Target, a cupin type-2 domain-containing protein: MPSQRPGPRSARQPEVCRADAARVLMAGDEMARVYFWTDRLVFSVTEIPPGGRSSRDPGHKGADEVAYVIKGTLVIEFPKLQRWEHLGPGDAIVIPENQPHTAINPGGELAVSVWATAPQLGYEIEDLTGVPSPKGDS

Starting nanobody, numbered sequentially along the chain: QVQLAESGGGLVQPGGSLRLSCSASGGTDNIYFMGWYRQAPGKQRELVASISIRGEEYTNYADSVKGRFTISRDNVEKRVYLEMNNLKPEDTAVYYCNAISSDGSYWGQGTQVTVSS

All structures and binding changes described here are computational predictions, not experimental observations.

## Candidate 1

Phe33→Ala/Ser50→Leu/Ser102→Asp alters all three CDRs of the starting nanobody. Phe33 (CDR1) rests on target Val75, Trp84, Ile104 and Pro106, Ser50 (CDR2) hydrogen-bonds to the backbone of that proline, and the backbone of Ser102 (CDR3) bonds to target Arg53. The modelled interaction gets much weaker, with no reliable binding mode, so the starting design remains the parent sequence. Losing the ring over a hydrophobic patch may contribute, but the three effects cannot be separated.

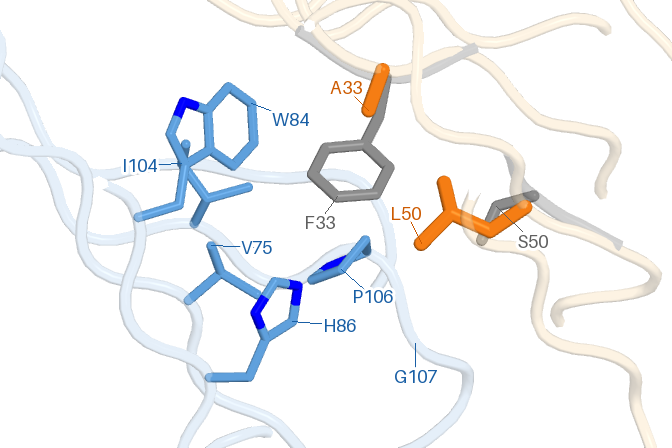
Phe33→Ala/Ser50→Leu overlaid on the parent pose, with old side chains gray, new ones orange and target residues, including Trp84 and Pro106, blue. Dashes in these pictures mark polar contacts in a single prediction; the text goes by what most predictions agree on, which may be fewer bonds.

## Candidate 2

Tyr58→Met replaces a CDR2 ring that lies against target His86. A weaker modelled interaction results, and the parent sequence is kept. The variant cannot be placed with confidence; in this background, a flexible methionine may be a poor substitute for a flat ring against the histidine.

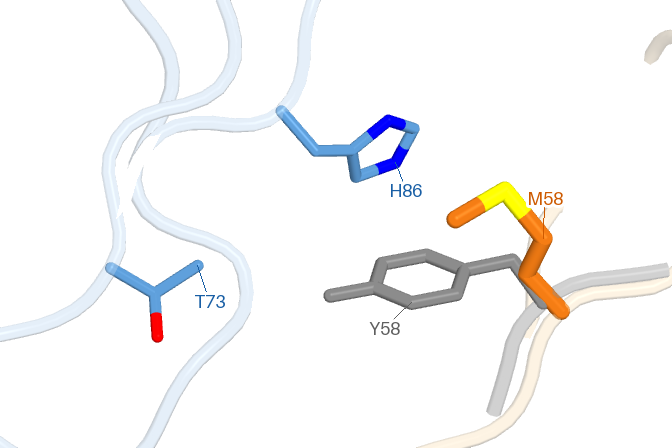
Tyr58→Met overlaid on the parent pose, near target Thr73 and His86.

## Candidate 3

The mutations are Tyr32→Phe/Tyr58→Met/Gly104→Asp. Tyr32 in CDR1 hydrogen-bonds to target Glu77 and lies against it, Trp84 and Ile104. Binder Tyr58 contacts target His86, and Gly104 in CDR3 grazes target Arg53. The modelled interaction gets stronger, and this candidate becomes the parent sequence.

Phe32 still contacts target Glu77 and Ile104, without the hydrogen bond. Both it and binder Phe33 lose target Trp84, while Met58 spreads across target Val75, Trp84 and His86. The new Asp104 sits near the like-charged target Asp29, to which binder Ser105 gains a hydrogen bond. The methionine's wider reach may help, but because that mutation alone is unfavorable, the gain appears to depend on at least one of the others.

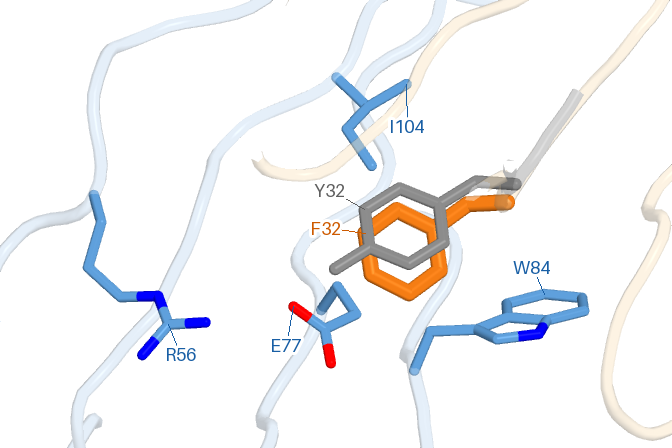
Tyr32→Phe with target Arg56, Glu77, Trp84 and Ile104.

## Candidate 4

Ser101→Asp puts a charge on a CDR3 residue that only brushes target Arg53. The modelled interaction weakens, and the mutation is dropped. Asp101 finds no steady partner. Binder Asp103 gains a salt bridge to target Arg56 and Phe33 gains contact with target Ile104, but hydrogen bonds from binder Asn98 to the target Gly51 backbone and from Ser105 to target Asp29 disappear. Another carboxylate in an already acidic loop may disturb its shape.

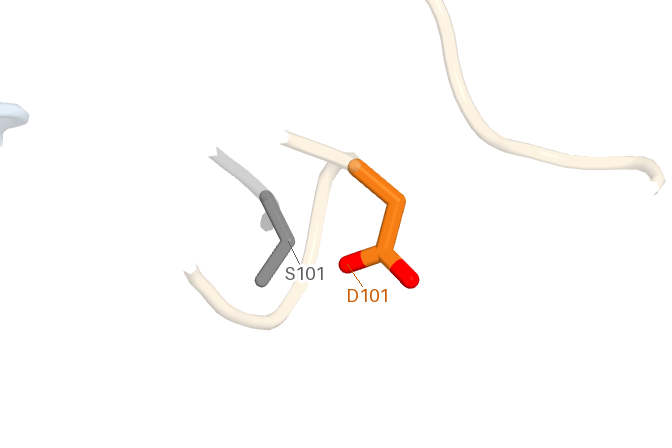
Ser101→Asp, with no target residue near enough to draw.

## Candidate 5

Asp103→Trp changes a CDR3 residue whose backbone hydrogen-bonds to target Arg53. This makes the modelled interaction weaker, and the parent sequence stands. The nanobody adopts a different pose, with Trp103 against target Val45, Ile70 and Val112 and its backbone bonded to target Glu47 and Lys71. The indole seems to favor another hydrophobic patch, which does not make up for the original arrangement.

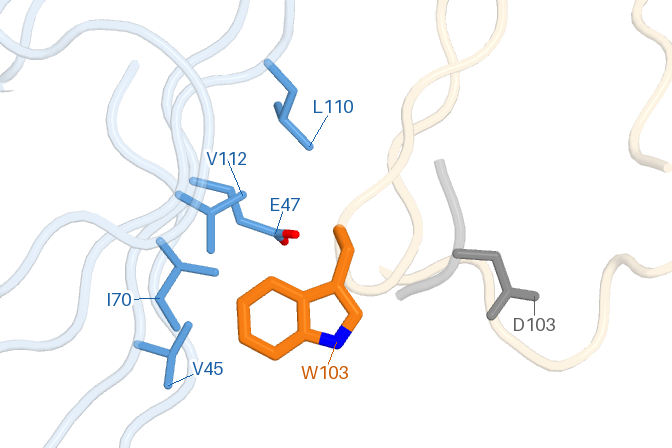
Asp103→Trp with the parent overlaid on the new pose, near target Val45, Glu47, Ile70 and Val112.

## Candidate 6

Ser102→Asn enlarges a residue in only marginal contact with target Arg53 and Arg56. The modelled interaction becomes much weaker, and serine is retained. No dependable pose emerges, and the slight original contacts do not explain so large a loss.

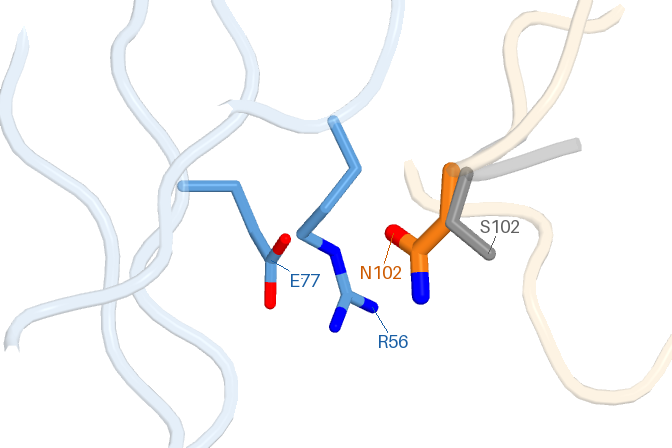
Ser102→Asn overlaid on the parent pose, near target Arg56 and Glu77.

## Candidate 7

Ile100→Tyr exchanges a branched CDR3 side chain that sits on target Gly51, Arg53 and Ile104. The modelled interaction gets much stronger, and the mutation joins the parent sequence.

Tyr100 covers target Gly51, Ile104 and Pro106. Binder Phe32 and Phe33 both regain target Trp84, and Phe33 also reaches target Ile104. Hydrogen bonds are lost from binder Tyr37 and Asn98 to the backbones of target Gly107 and Gly51, respectively, and from Ser105 to target Asp29. A broad ring probably suits this glycine and proline surface and helps seat the CDR1 aromatics, outweighing the lost polar contacts.

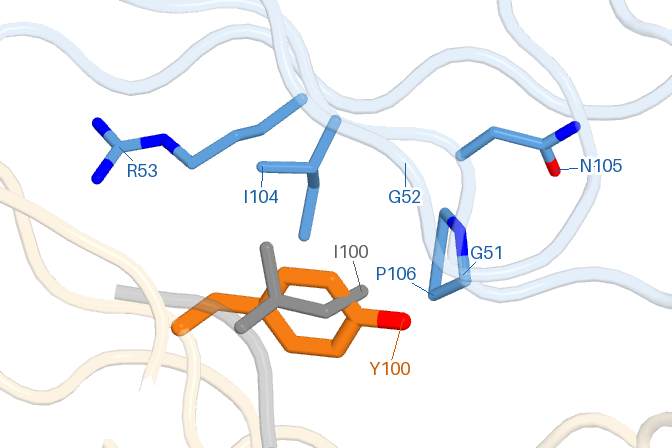
Ile100→Tyr with target Gly51, Arg53, Ile104 and Pro106.

## Candidate 8

Phe33→Tyr adds a hydroxyl to the ring lying on target Val75, Trp84, Ile104 and Pro106. The modelled interaction is essentially unchanged, and the parent sequence keeps phenylalanine. Tyr33 touches the same residues, suggesting that the ring does the work and the hydroxyl is merely tolerated.

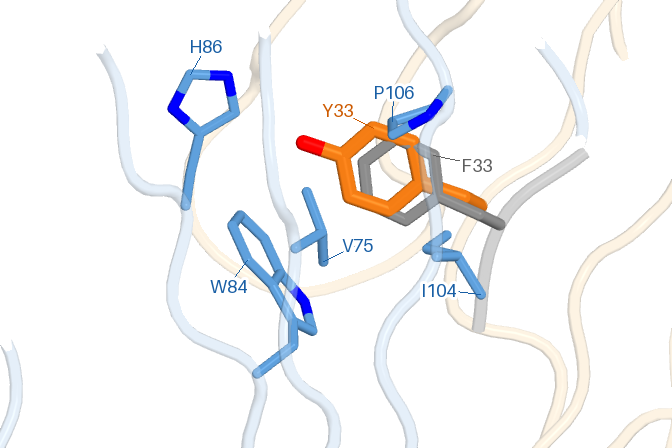
Phe33→Tyr with target Val75, Trp84, Ile104 and Pro106.

## Candidate 9

Ser50→Lys replaces a small residue that nestles against target Pro106 and hydrogen-bonds to its backbone. The result is a much weaker modelled interaction, and the mutation is discarded. No trustworthy pose is available, but a long, charged side chain plausibly fits poorly so close to the proline.

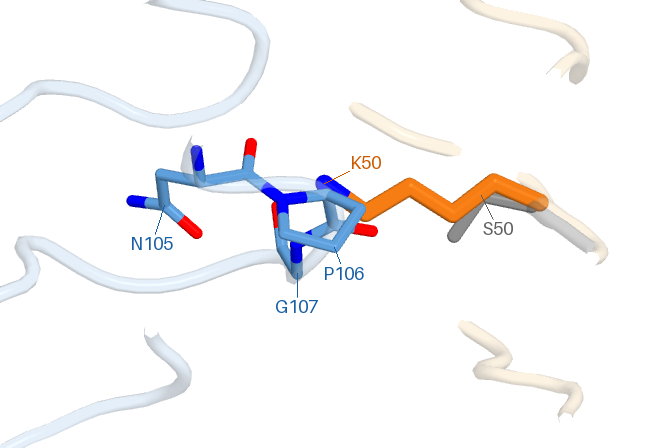
Ser50→Lys overlaid on the parent pose, near target Asn105, Pro106 and Gly107.

## Candidate 10

Ser50→Met removes the same hydroxyl from beside target Pro106. The modelled interaction gets weaker, so Ser50 stays. Met50 still touches the proline but no longer bonds to its backbone. New hydrogen bonds to the target backbone, from binder Tyr37 to Gly107 and from Tyr100 to Gly51 and Asn105, do not compensate. The serine's small size, its hydrogen bond or both appear to matter.

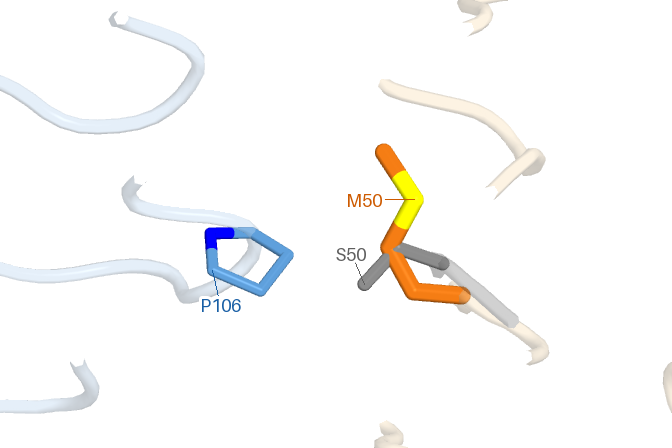
Ser50→Met beside target Pro106.

## Candidate 11

Phe33→Tyr/Ser50→Tyr/Ser105→Tyr affects the ring on the target's Trp84 patch, the serine bonded to target Pro106, and a CDR3 serine that skims target Arg53. The modelled interaction weakens sharply, leaving no well-defined complex, and none of the mutations is kept. Since Phe33→Tyr is neutral alone, the serine replacements are the likelier cause, particularly the added bulk at position 50.

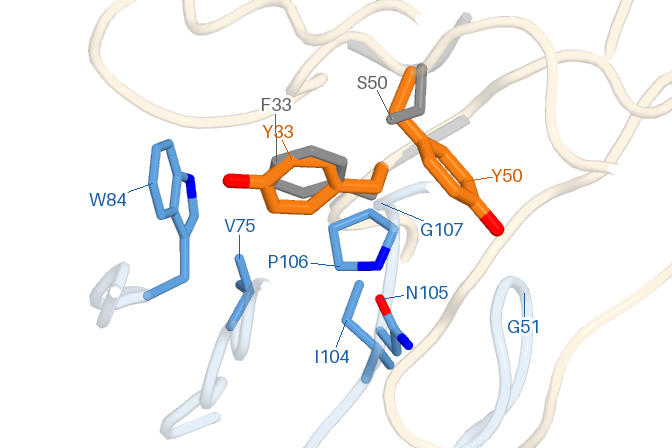
Phe33→Tyr/Ser50→Tyr overlaid on the parent pose, near target Val75, Trp84, Ile104 and Pro106.

## Candidate 12

Ser101→Tyr alters a residue whose backbone, in the current parent sequence, hydrogen-bonds to target Arg53. The modelled interaction is much weaker, and the mutation is not carried forward. The new contacts are uncertain. With both aspartate and tyrosine unfavorable here, serine may serve mainly to support the shape of CDR3.

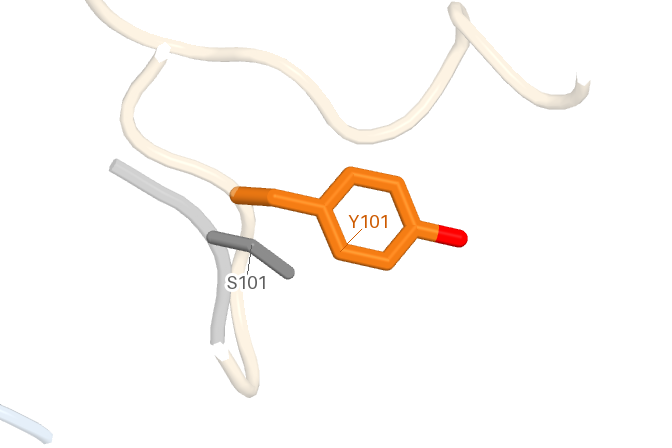
Ser101→Tyr, with no target residue within drawing range.

## Candidate 13

This candidate carries Tyr100→Ala/Ser102→Asp/Ser105→Ala. Tyr100 lies on target Gly51, Ile104 and Pro106. Binder Ser102 hydrogen-bonds to target Glu77 and, through its backbone, to target Arg53, which Ser105 only brushes. Together the mutations make the modelled interaction much weaker, and the parent sequence is unchanged. The pose is unresolved, but alanine cannot cover the ring's surface, and an aspartate could repel Glu77.

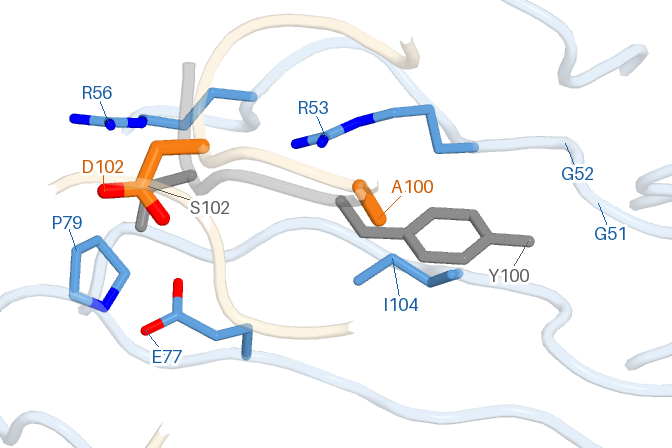
Tyr100→Ala/Ser102→Asp with target Gly51, Arg53, Glu77 and Ile104.

## Candidate 14

Phe32→Tyr/Ser50→Glu/Ser101→Asn changes the ring on target Glu77, Trp84 and Ile104, along with the serines bonded to target Pro106 and Arg53. The modelled interaction gets much weaker, with no credible placement, and the candidate is set aside. A carboxylate facing the proline's backbone carbonyl is a plausible liability, although no mutation is tested separately.

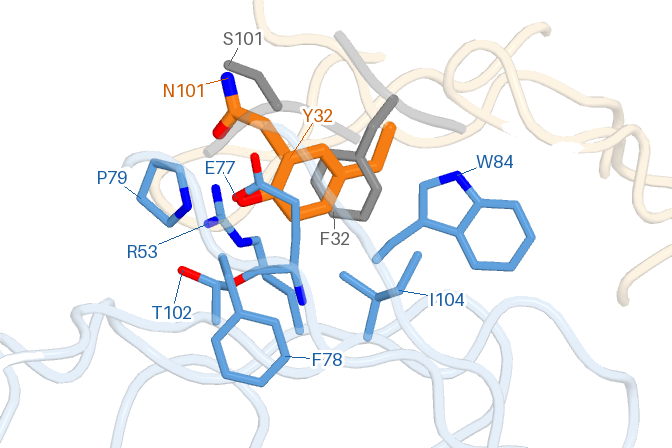
Phe32→Tyr/Ser101→Asn overlaid on the parent pose, near target Arg53, Glu77, Trp84 and Ile104.

## Candidate 15

Ser102→Phe/Asp103→Ile/Asp104→Ile makes a polar stretch of CDR3 hydrophobic. The backbones of Ser102 and Asp104 bond to target Arg53, Ser102 also bonds to target Glu77, and Asp103 lightly touches target Arg53 and Arg56. A much weaker modelled interaction follows, and the parent sequence is retained. No clear pose is found; bulky nonpolar groups probably suit this charged surface poorly and may distort the loop.

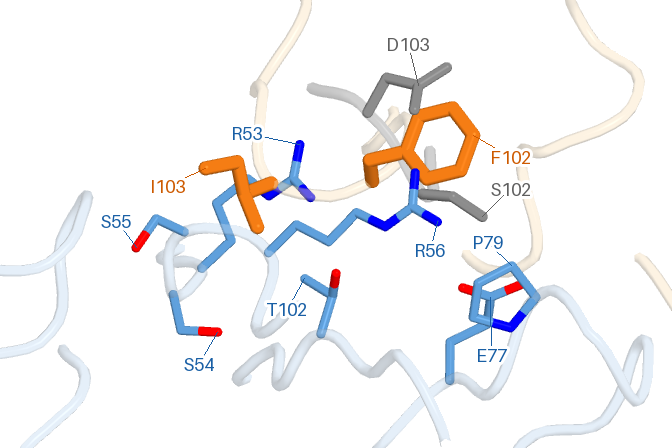
Ser102→Phe/Asp103→Ile overlaid on the parent pose, near target Arg53, Arg56 and Glu77.

## Candidate 16

Tyr100→Phe/Ser102→Arg/Asp104→Gly modifies the ring over target Gly51, Ile104 and Pro106, and two residues whose backbones bond to target Arg53. Ser102 also pairs with target Glu77. The modelled interaction becomes much weaker and the pose indeterminate, so none of these is adopted. Arginine could in principle complement Glu77, but the earlier asparagine result suggests that position 102 accepts little extra bulk. The other two mutations may also contribute.

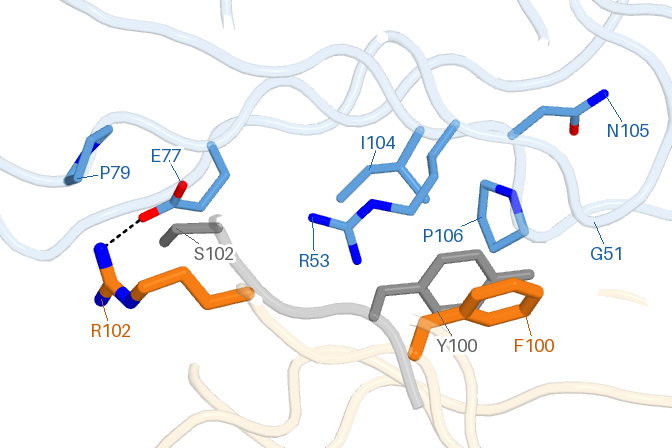
Tyr100→Phe/Ser102→Arg with target Gly51, Arg53, Glu77, Ile104 and Pro106.

## Candidate 17

Phe32→Tyr/Phe33→Ile/Gly55→Tyr changes both CDR1 rings, which share target Trp84 and Ile104, and a CDR2 glycine at the fringe of Trp84. The modelled interaction weakens greatly, and the parent sequence stays. Without a reliable structure the cause is open: isoleucine may not replace a ring at position 33, or the CDR2 turn may need glycine's flexibility.

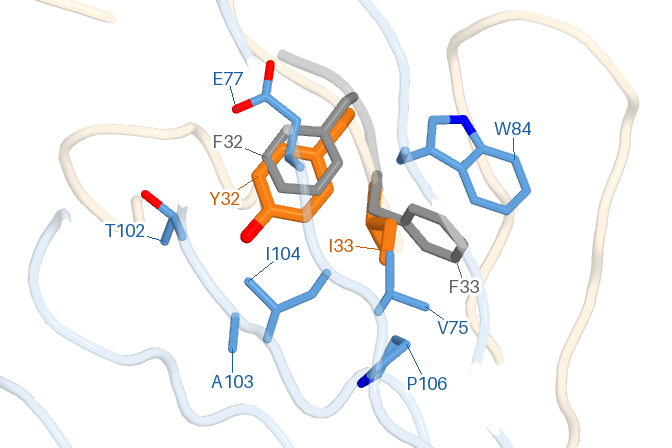
Phe32→Tyr/Phe33→Ile overlaid on the parent pose, near target Val75, Glu77, Trp84 and Ile104.

## Candidate 18

Ser52→Tyr enlarges a CDR2 residue that sits against target Trp84. The modelled interaction gets much weaker, and serine is kept. The variant has no convincing pose. Trp84 is already surrounded by binder Phe32, Phe33 and Met58, so another ring may not fit.

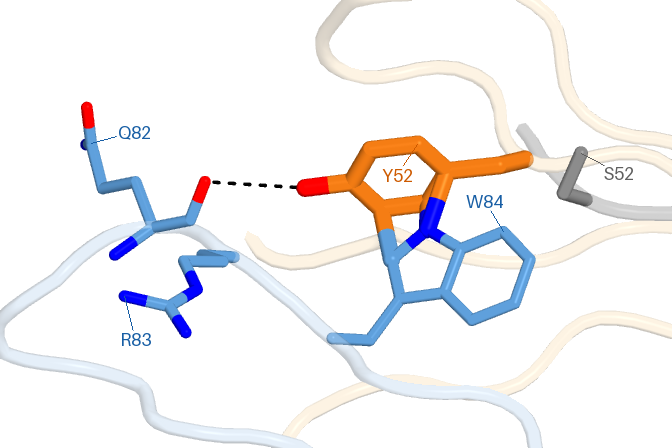
Ser52→Tyr with target Gln82, Arg83 and Trp84.

## Final design and target preferences

The best design is candidate 7, which carries Tyr32→Phe/Tyr58→Met/Ile100→Tyr/Gly104→Asp. Its modelled interaction is much stronger than that of the starting nanobody, and its interface is predicted with moderate confidence.

Final sequence: QVQLAESGGGLVQPGGSLRLSCSASGGTDNIFFMGWYRQAPGKQRELVASISIRGEEMTNYADSVKGRFTISRDNVEKRVYLEMNNLKPEDTAVYYCNAYSSDDSYWGQGTQVTVSS

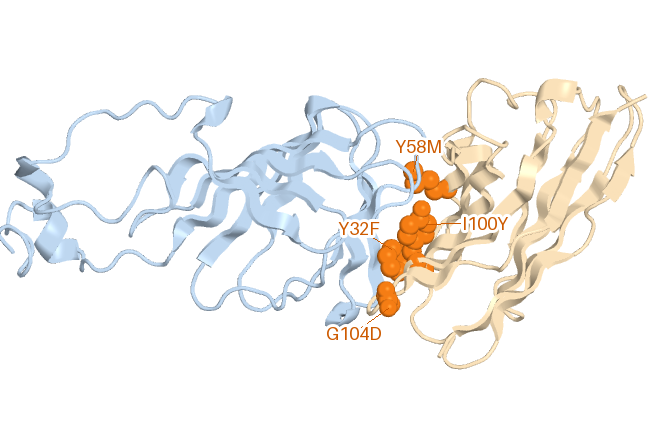
The final complex, with the target pale blue, the binder pale orange and side chains that differ from the start as orange spheres.

The predictions favor aromatic coverage of the target surface formed by Val75, Trp84, Ile104, Pro106 and Gly51. Binder Tyr100 gives the only gain traceable to a single mutation, and position 33 accepts phenylalanine or tyrosine. Phe32 and Met58 complete the cover, although their benefit appears only in combination with Asp104. Around these, binder Arg54 forms a salt bridge with target Glu77, framework Tyr37 bonds to the target Gly51 backbone, and framework Leu47 and Asn60 rest on target Gly107; none of these positions is varied.

The predictions also favor small, polar residues beside the rings: binder Ser50 against the backbone of target Pro106, Ser52 beside target Trp84, and Ser101 and Ser102 in a CDR3 loop that presents its backbone to target Arg53. They disfavor enlarging or charging these serines and placing tryptophan at position 103. Removing the rings at positions 33 and 100 or making the CDR3 tip hydrophobic also appears unfavorable, though that evidence comes only from combined mutations.